# An antibody Fv against fungal nuclear transport factor 2

Target, nuclear transport factor 2 from a fungus: MEQVAQQFTDYYYTTFDADRSQLAALYRPQSMLTFEGAQTQGAQAIVEKLASLPFQKVQHKVDTRDAQPTGDGQALVVLVTGMLLVDDGQNPLKFSQSFTLLPENGSFYVFNDIFRLNYG

Starting antibody Fv: VH: QVQLVQSGAEVKKPGASVKVSCKASGYNVETSSIHWVRQAPGQGLEWMGYIIFVNGYTNYHQNFKDRVTMTRDTSISTAYMELSRLRSDDTAVYYCARRYIFFPGRPGFDPWGQGTTVTVSS VL: DIVMSQSPSSLSASVGDRVTITCKSSQSLYFESAKKNLLAWYQQKPGKSPKLLIYWADKLESGVPDRFSGSGSGTDFTLTISSLQPEDFATYYCQQLLNGFTFGQGTKLEIK

Structure prediction before any mutation:
Amino acid sequence: MEQVAQQFTDYYYTTFDADRSQLAALYRPQSMLTFEGAQTQGAQAIVEKLASLPFQKVQHKVDTRDAQPTGDGQALVVLVTGMLLVDDGQNPLKFSQSFTLLPENGSFYVFNDIFRLNYG
Amino acid sequence: QVQLVQSGAEVKKPGASVKVSCKASGYNVETSSIHWVRQAPGQGLEWMGYIIFVNGYTNYHQNFKDRVTMTRDTSISTAYMELSRLRSDDTAVYYCARRYIFFPGRPGFDPWGQGTTVTVSS
Amino acid sequence: DIVMSQSPSSLSASVGDRVTITCKSSQSLYFESAKKNLLAWYQQKPGKSPKLLIYWADKLESGVPDRFSGSGSGTDFTLTISSLQPEDFATYYCQQLLNGFTFGQGTKLEIK
């Protein structure tokens, strides 16, 4: 379980920081993102939301990662805490992010995605 | 090296069951699903189902749903496919194959096991 | 099930020839989230297990010679070998991965 979560978050944040438009393939029409309280549903809409964020350069640094099975299905929940370095890292932003991963066609996809900046 | 090594050939009578093993090595098995595909003599490839290694979630093709069971043993990195109520037309080579756990990494099957010949005859 | 149809069922060609094999699906294989087609091509030599050649319809697997290429979208796909080599005699399969994992019937390539 821990190694699945590590591989997922390594892929997610590496892809986000390099070209976040490529993240659409992880989401489905039923997927939901809540970003700082704003809800967006659907793979294309989610990626458009992420692309609209005011970052020219961004780098995620994962500080902690936890994973658990969830539901009566074989879903996974992943909780991440870490730092977001924006535009060469002058003021790092602390964040928490939760993913719910559902099995589909021999793989996992992101069903729920909740992101919060931690202000204090 | 990443490899899948399967159990040896089997000869069975109609009505019996067969259980084929597939031992994974050279990578973290929890990062993959294991698919089972069979090939009757002189015929093409027929997908049977998969198991997600980390949590044991399974999905079976409708043609096998009432006769196939897929399991895994995480302690020895091994997946199993059991086919019951065998018929002569179940004679085939049975393959296991790996796919990445998270989409959209690599959607194809790589690697494949060497195959296990199952012969069903009276 | 998504039905996969390959043509031709067999063909013979000479070393150096350009060869094309077609694969047709009963439904579009376009995966909207990735904006790519969920189709793979495999090579199987006699007595051996299949080997992945191409994924996403047109992406070459690591270690596969660049004389192999894939093209197409939606329901119509093509595997091309630009200059046939003696080691390319094999049976080739397409596979859809959009919903289930069905294979085409195979195309046997014999070298004259």

The site combines an N-terminal helix carrying Q3, V4, Q7, F8 and Y11 with a hairpin running from P103 to F108, which turns at N105 and G106. Around these lie M1, the stretch from A24 to R28, and G73 and Q74. Antibody residues are marked heavy-chain or light-chain and numbered sequentially along each chain, without a standard antibody scheme.

All structures and effects on binding here are a prediction model's presumably reasonable guesses, and none is measured. Each mutant is compared with its parent, the best design up to that point.

## The rim of the site and the heavy-chain loops

The first mutant combines heavy-chain Y57->R / light-chain S33->K. In the starting design the tyrosine, in CDR-H2, rests against target Q74 and P103, while the serine, in CDR-L1, touches target A25 and hydrogen-bonds to the backbone of Y27. Introduce the pair and what you get is a steep decline in predicted binding. No reliable pose emerges. Two long, positively charged side chains may be hard to accommodate at the rim, but their effects cannot be separated.

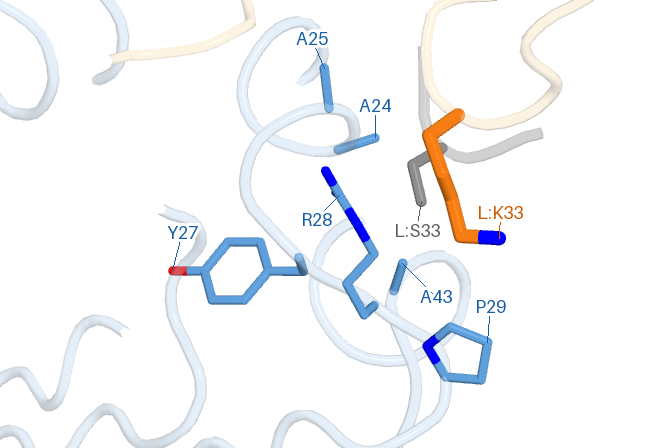
Light-chain S33->K near target A24, A25, Y27 and R28, with the old side chain gray, the new one orange and the target's residues blue. Only one of the repeated predictions is pictured each time, with dashes for its possible hydrogen bonds; the text counts only contacts that most of the models share.

In heavy-chain S33->G / F102->T, the original serine sits against target G106 and bonds to its backbone, and the phenylalanine lies on target Q7 and Y11. The complex formed with this mutant is likely much looser than with the parent, and its geometry is uncertain. Glycine has no hydroxyl and threonine no ring, so the hold on the hairpin, the helix or both could suffer.

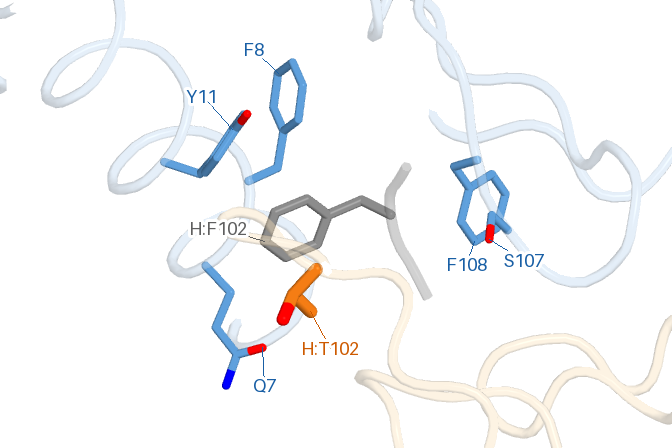
Heavy-chain F102->T, laid onto the parent's pose, with target Q7, F8, Y11 and F108.

## CDR-H3 between helix and hairpin

Heavy-chain R99->Q replaces an arginine that hydrogen-bonds to the backbone of target N105. With it installed, the Fv is predicted to be a superior binder, and it becomes the parent. The glutamine only grazes target N105, G106 and S107 here, so its contacts do not explain the gain, although later models show it bonding to the N105 backbone. A shorter, neutral side chain may fit more easily beside the turn.

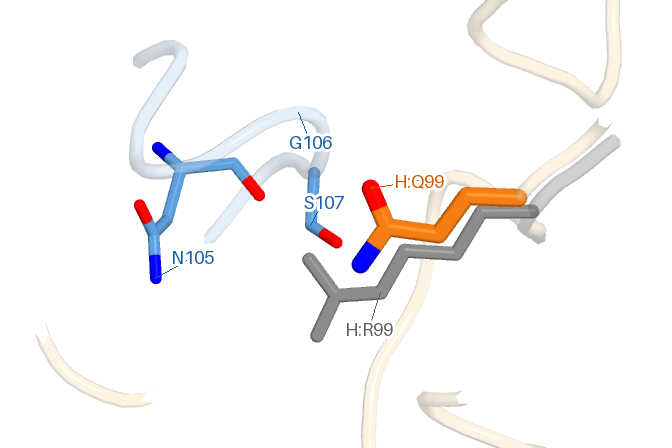
Heavy-chain R99->Q beside target N105, G106 and S107.

Next comes heavy-chain F102->V / light-chain L98->Y. In the current parent the phenylalanine lies among target V4, F8, L101 and F108, and the leucine's backbone bonds to target N105. Within the Fv, the change increases predicted affinity, and both substitutions are carried forward.

The valine rests on target Q7, and the tyrosine keeps the backbone bond. Heavy-chain I101 gains contact with target S107, and light-chain S33 with target A24. A smaller residue might let CDR-H3 settle differently, though neither substitution is tested alone.

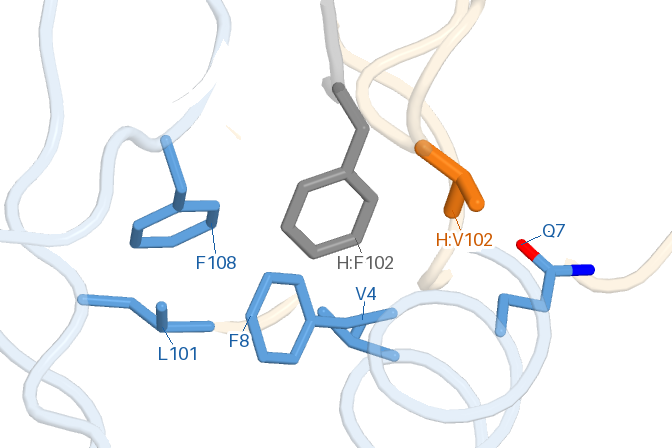
Heavy-chain F102->V with target V4, Q7, F8, L101 and F108.

Heavy-chain Q99->R / I101->N alters a glutamine that now bonds to the target N105 backbone and touches G106, and an isoleucine nestled against target V4, S107 and F108. Introduce both and the prediction is a large decline in binding.

The arginine keeps the backbone bond, but the asparagine merely brushes target Q7. Light-chain L97 and G100 lose their bonds to target N105, while heavy-chain Y50 gains one. The mutant undoes a favorable substitution and also puts a polar amide on a hydrophobic patch, so both changes plausibly contribute.

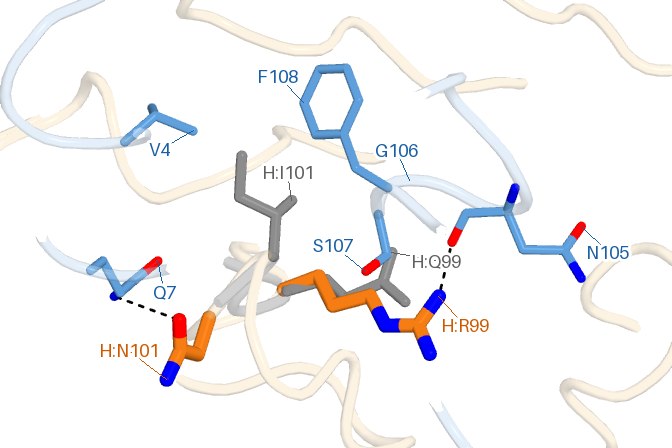
Heavy-chain Q99->R / I101->N with target V4, Q7, N105, G106, S107 and F108.

## CDR-H2 and CDR-L1 on the flanks

In heavy-chain V54->F / light-chain S33->N, the outgoing valine contacts target M1, V4 and F108, and the serine contacts target A24. The resulting complex is likely looser than the parent's in the model. Phenylalanine reaches the same three residues and asparagine bonds to the target Y27 backbone, but heavy-chain N55 loses its bond to target Q74 and heavy-chain Y57 leaves target P103. Both losses fall in CDR-H2, which suggests, without isolating the cause, that the larger ring displaces that loop.

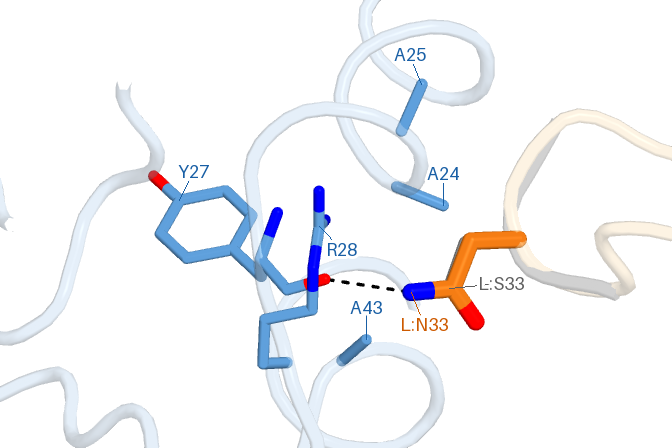
Light-chain S33->N near target A24, A25, Y27 and R28.

Heavy-chain N55->W exchanges the asparagine that bonds to the target Q74 backbone. With tryptophan installed, the Fv is expected to be a far inferior binder. The ring touches target M1, G73, A75, L76 and F108, yet the hydrogen bond goes. Heavy-chain V54 also parts from target F108, heavy-chain Y57 from target P103, and light-chain S33 from target A24. The bulky residue seems to make its own contacts at the expense of the wider fit.

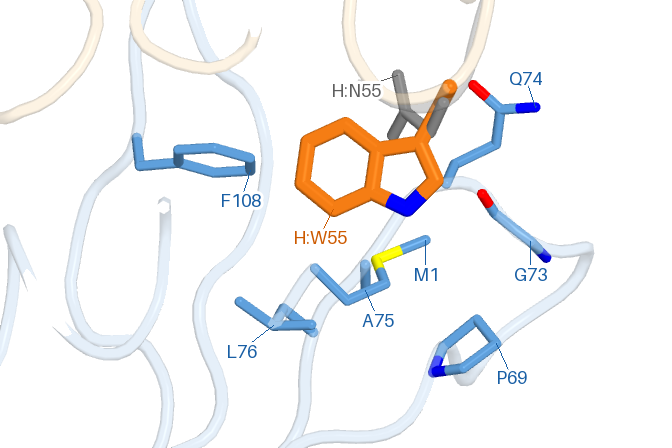
Heavy-chain N55->W among target M1, G73, Q74, A75, L76 and F108.

## Around target N105 and A25

Light-chain G100->L adds a side chain to a CDR-L3 glycine whose backbone bonds to target N105. This change does not appreciably alter predicted affinity, and the parent stays. Leucine makes the same bond, probably because a main-chain interaction asks little of the side chain as long as the loop keeps its shape.

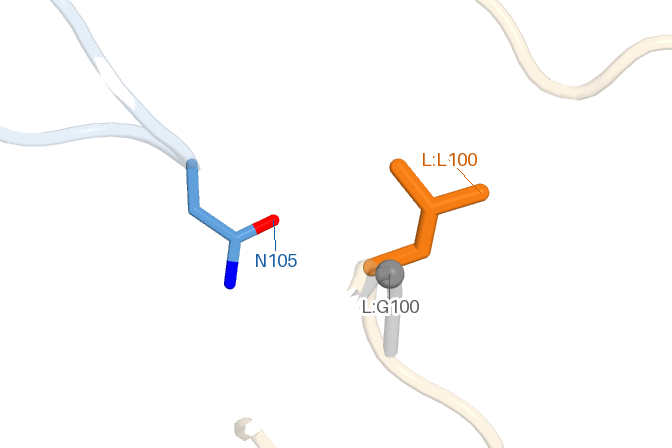
Light-chain G100->L beside target N105.

Heavy-chain E30->Q / Y50->T involves a glutamate bonded to the target M1 backbone and a tyrosine that covers target N105 and G106 and bonds to the G106 backbone. Introduce these and what you get is a sharp fall in computed binding. The model finds no dependable arrangement. Threonine is probably too short to do the tyrosine's work, though losing a negative charge near the target's amino terminus may matter too.

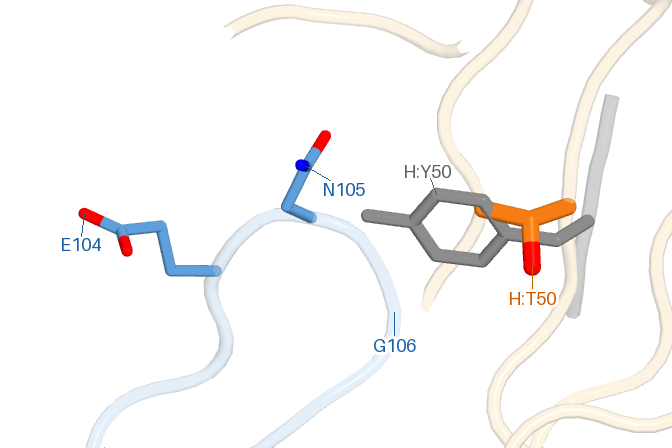
Heavy-chain Y50->T with target E104, N105 and G106.

Light-chain S33->V changes only the serine resting on target A24. The modelled complex is likely no tighter or looser than the parent's, so the serine is retained. Valine touches target A25 instead, apparently trading one small contact for another. The hydroxyl therefore looks dispensable in this parent.

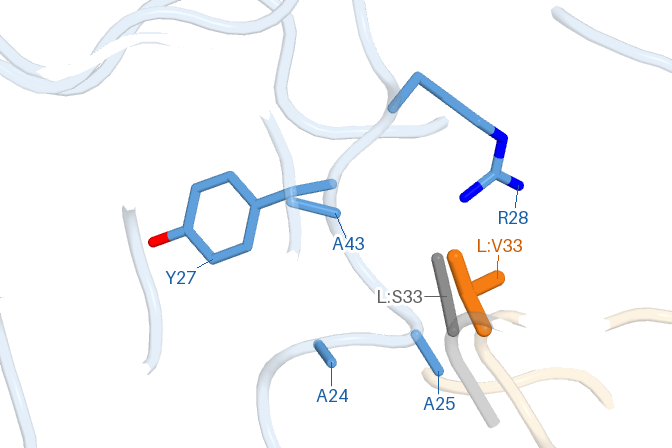
Light-chain S33->V near target A24, A25, Y27 and R28.

## CDR-H3 along the N-terminal helix

In heavy-chain Y100->R / light-chain L38->I, the tyrosine being replaced only skims target Q7, and the leucine has no consistent contact with the target. With both installed, the Fv is predicted to be a superior binder, and it becomes the parent.

Neither new residue touches the target steadily, and light-chain G100 loses its bond to target N105, so the contacts leave this gain unexplained. An indirect effect on loop shape or on packing between the chains is possible.

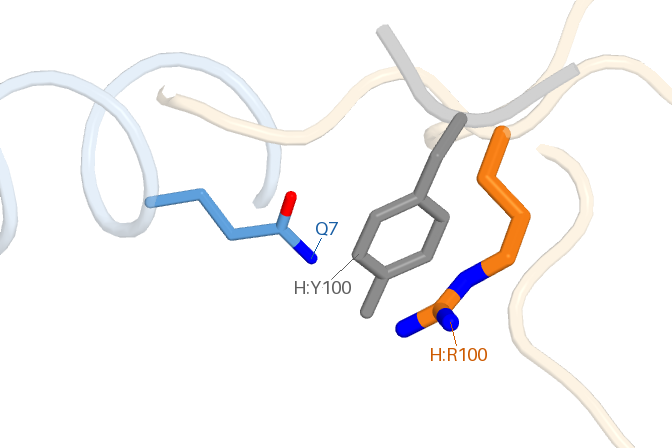
Heavy-chain Y100->R with target Q7.

Heavy-chain F103->Y / P104->L changes a phenylalanine lying across target Q7, F8 and Y11 and a proline that also meets Y11. Together the substitutions greatly decrease predicted affinity, leaving no trustworthy pose. The added hydroxyl may be costly to bury, or the loop may need proline's rigidity; this mutant cannot distinguish the two.

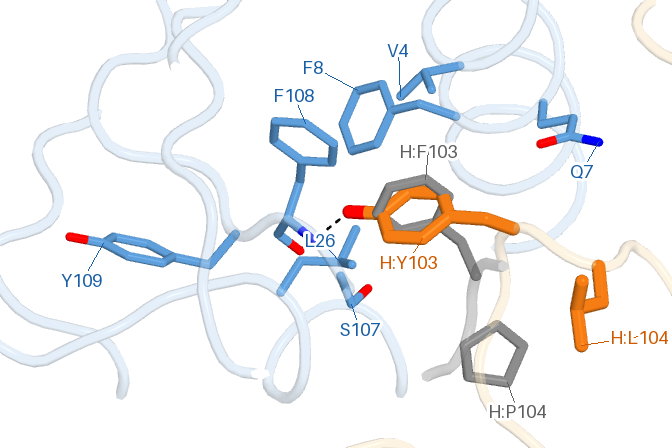
Heavy-chain F103->Y / P104->L with target V4, Q7, F8, L26 and F108.

## The hairpin and its surroundings

Heavy-chain Y50->I replaces, this time alone, the tyrosine that lies over target N105 and G106 and bonds to the G106 backbone. Introduce it and you get a large predicted decline in binding. Isoleucine scarcely reaches target G106, heavy-chain I52 loses that residue, and light-chain F31 loses target A25. Hydrophobicity alone appears insufficient. As the threonine mutant also suggests, this position seems to need tyrosine's reach, flat ring or hydroxyl.

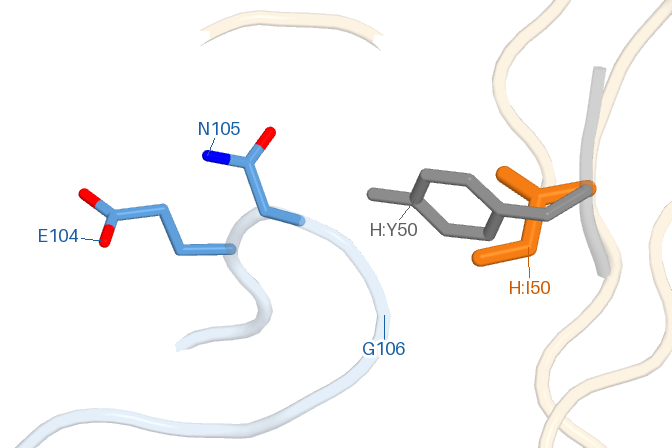
Heavy-chain Y50->I with target E104, N105 and G106.

Heavy-chain I52->A shortens a side chain that spans target G106 and F108. The complex with this mutant is predicted to be far looser than with the parent, and it cannot be modelled with confidence. A lone methyl group presumably leaves the space against the hairpin unfilled.

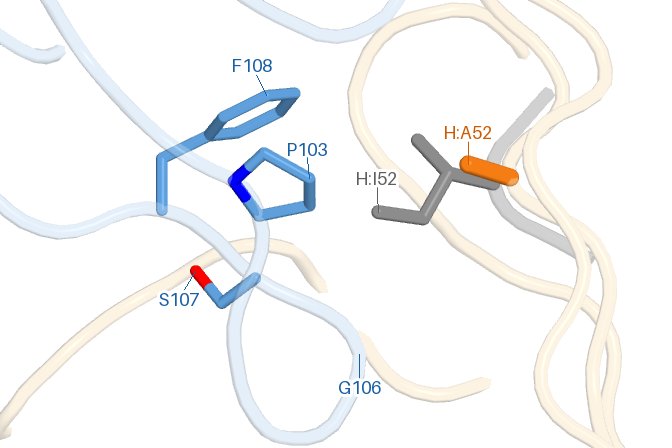
Heavy-chain I52->A, laid onto the parent's pose, with target P103, G106, S107 and F108.

Heavy-chain I52->N gives the same position, against target G106 and F108, a polar residue nearer isoleucine's size. With it installed, the Fv is expected to be a much poorer binder, again without a settled pose. Read alongside alanine, this suggests that the position needs both bulk and nonpolar character, since an amide gives up its bonds to water when buried against a phenyl ring.

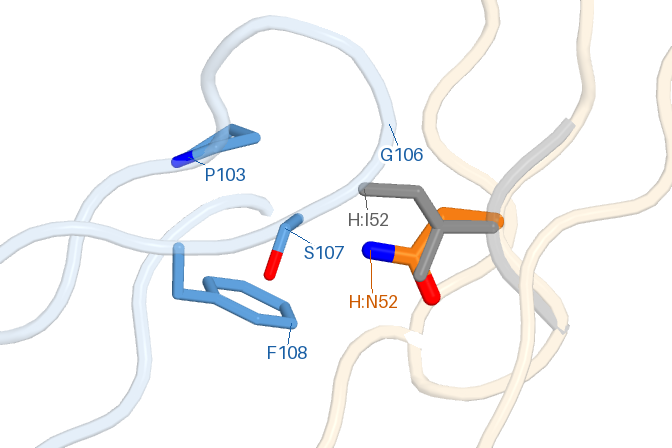
Heavy-chain I52->N, laid onto the parent's pose, with target P103, G106, S107 and F108.

Light-chain L97->H replaces a leucine that, in this parent, makes only glancing contact with target N105. The change leaves computed affinity about where it is and is not carried forward. Histidine is equally peripheral. Heavy-chain F103 picks up target L26 while light-chain F31 lets go of target A25, shifts that may offset each other.

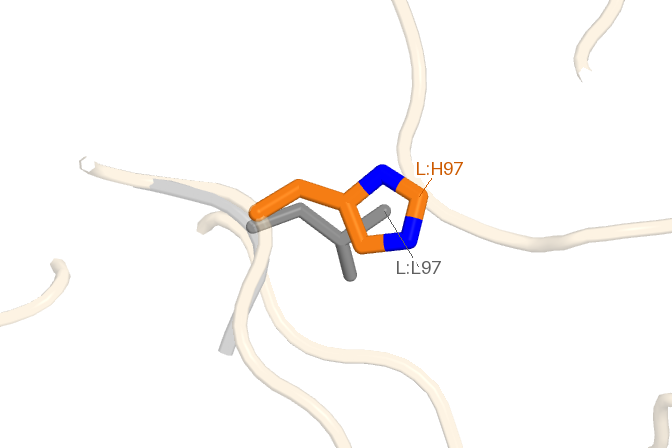
Light-chain L97->H, with no target residue near enough to be drawn.

Heavy-chain V54->Y / P104->L exchanges the valine on target M1, V4 and F108 and the proline on target Y11. Introduce the pair and predicted binding drops steeply, with no credible pose to inspect. Both mutants with an aromatic residue at heavy-chain 54 fare poorly, as do both with leucine at heavy-chain 104. Crowding and lost rigidity are each plausible, but neither substitution appears alone.

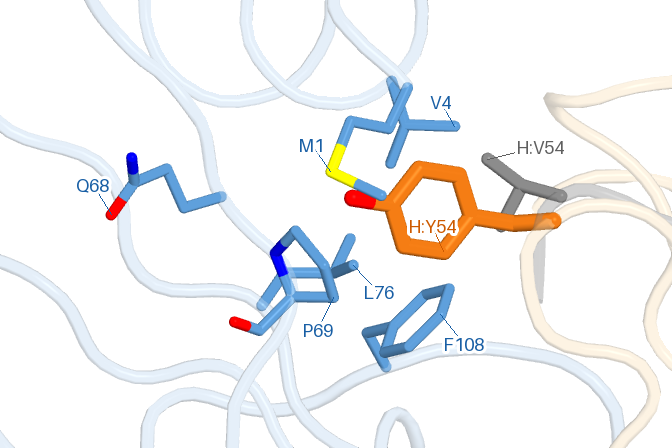
Heavy-chain V54->Y, laid onto the parent's pose, with target M1, V4, L76 and F108.

## The whole interface

The best design carries heavy-chain R99->Q / Y100->R / F102->V and light-chain L38->I / L98->Y, and it is predicted to bind far better than the starting Fv.

Its sequence: VH: QVQLVQSGAEVKKPGASVKVSCKASGYNVETSSIHWVRQAPGQGLEWMGYIIFVNGYTNYHQNFKDRVTMTRDTSISTAYMELSRLRSDDTAVYYCARQRIVFPGRPGFDPWGQGTTVTVSS VL: DIVMSQSPSSLSASVGDRVTITCKSSQSLYFESAKKNILAWYQQKPGKSPKLLIYWADKLESGVPDRFSGSGSGTDFTLTISSLQPEDFATYYCQQLYNGFTFGQGTKLEIK

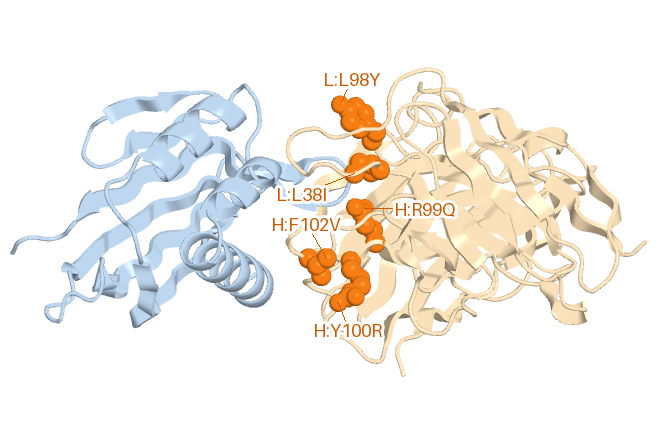
The whole final complex, with the target pale blue, the antibody pale orange and the side chains that differ from the start as orange spheres.

The predictions favor a binder that closely surrounds the target's hairpin. The clearest requirements are in the heavy chain: tyrosine at 50 over target N105 and G106, a sizeable nonpolar residue such as isoleucine at 52 against target F108, a compact hydrogen-bonding residue at 55 for the target G73 and Q74 backbone, and glutamine in preference to arginine at 99.

On the less direct evidence of paired substitutions, they favor heavy-chain V54 and I101 on the hydrophobic patch around target F108, a small residue at heavy-chain 102, and heavy-chain F103 and P104 against the helix. The light chain looks more tolerant, accepting valine at 33, histidine at 97 and leucine at 100 without predicted gain or loss.

The predictions argue against shrinking heavy-chain Y50 or I52, putting polar side chains against target F108, and forcing large rings into the tip of CDR-H2, even when those rings make new contacts of their own.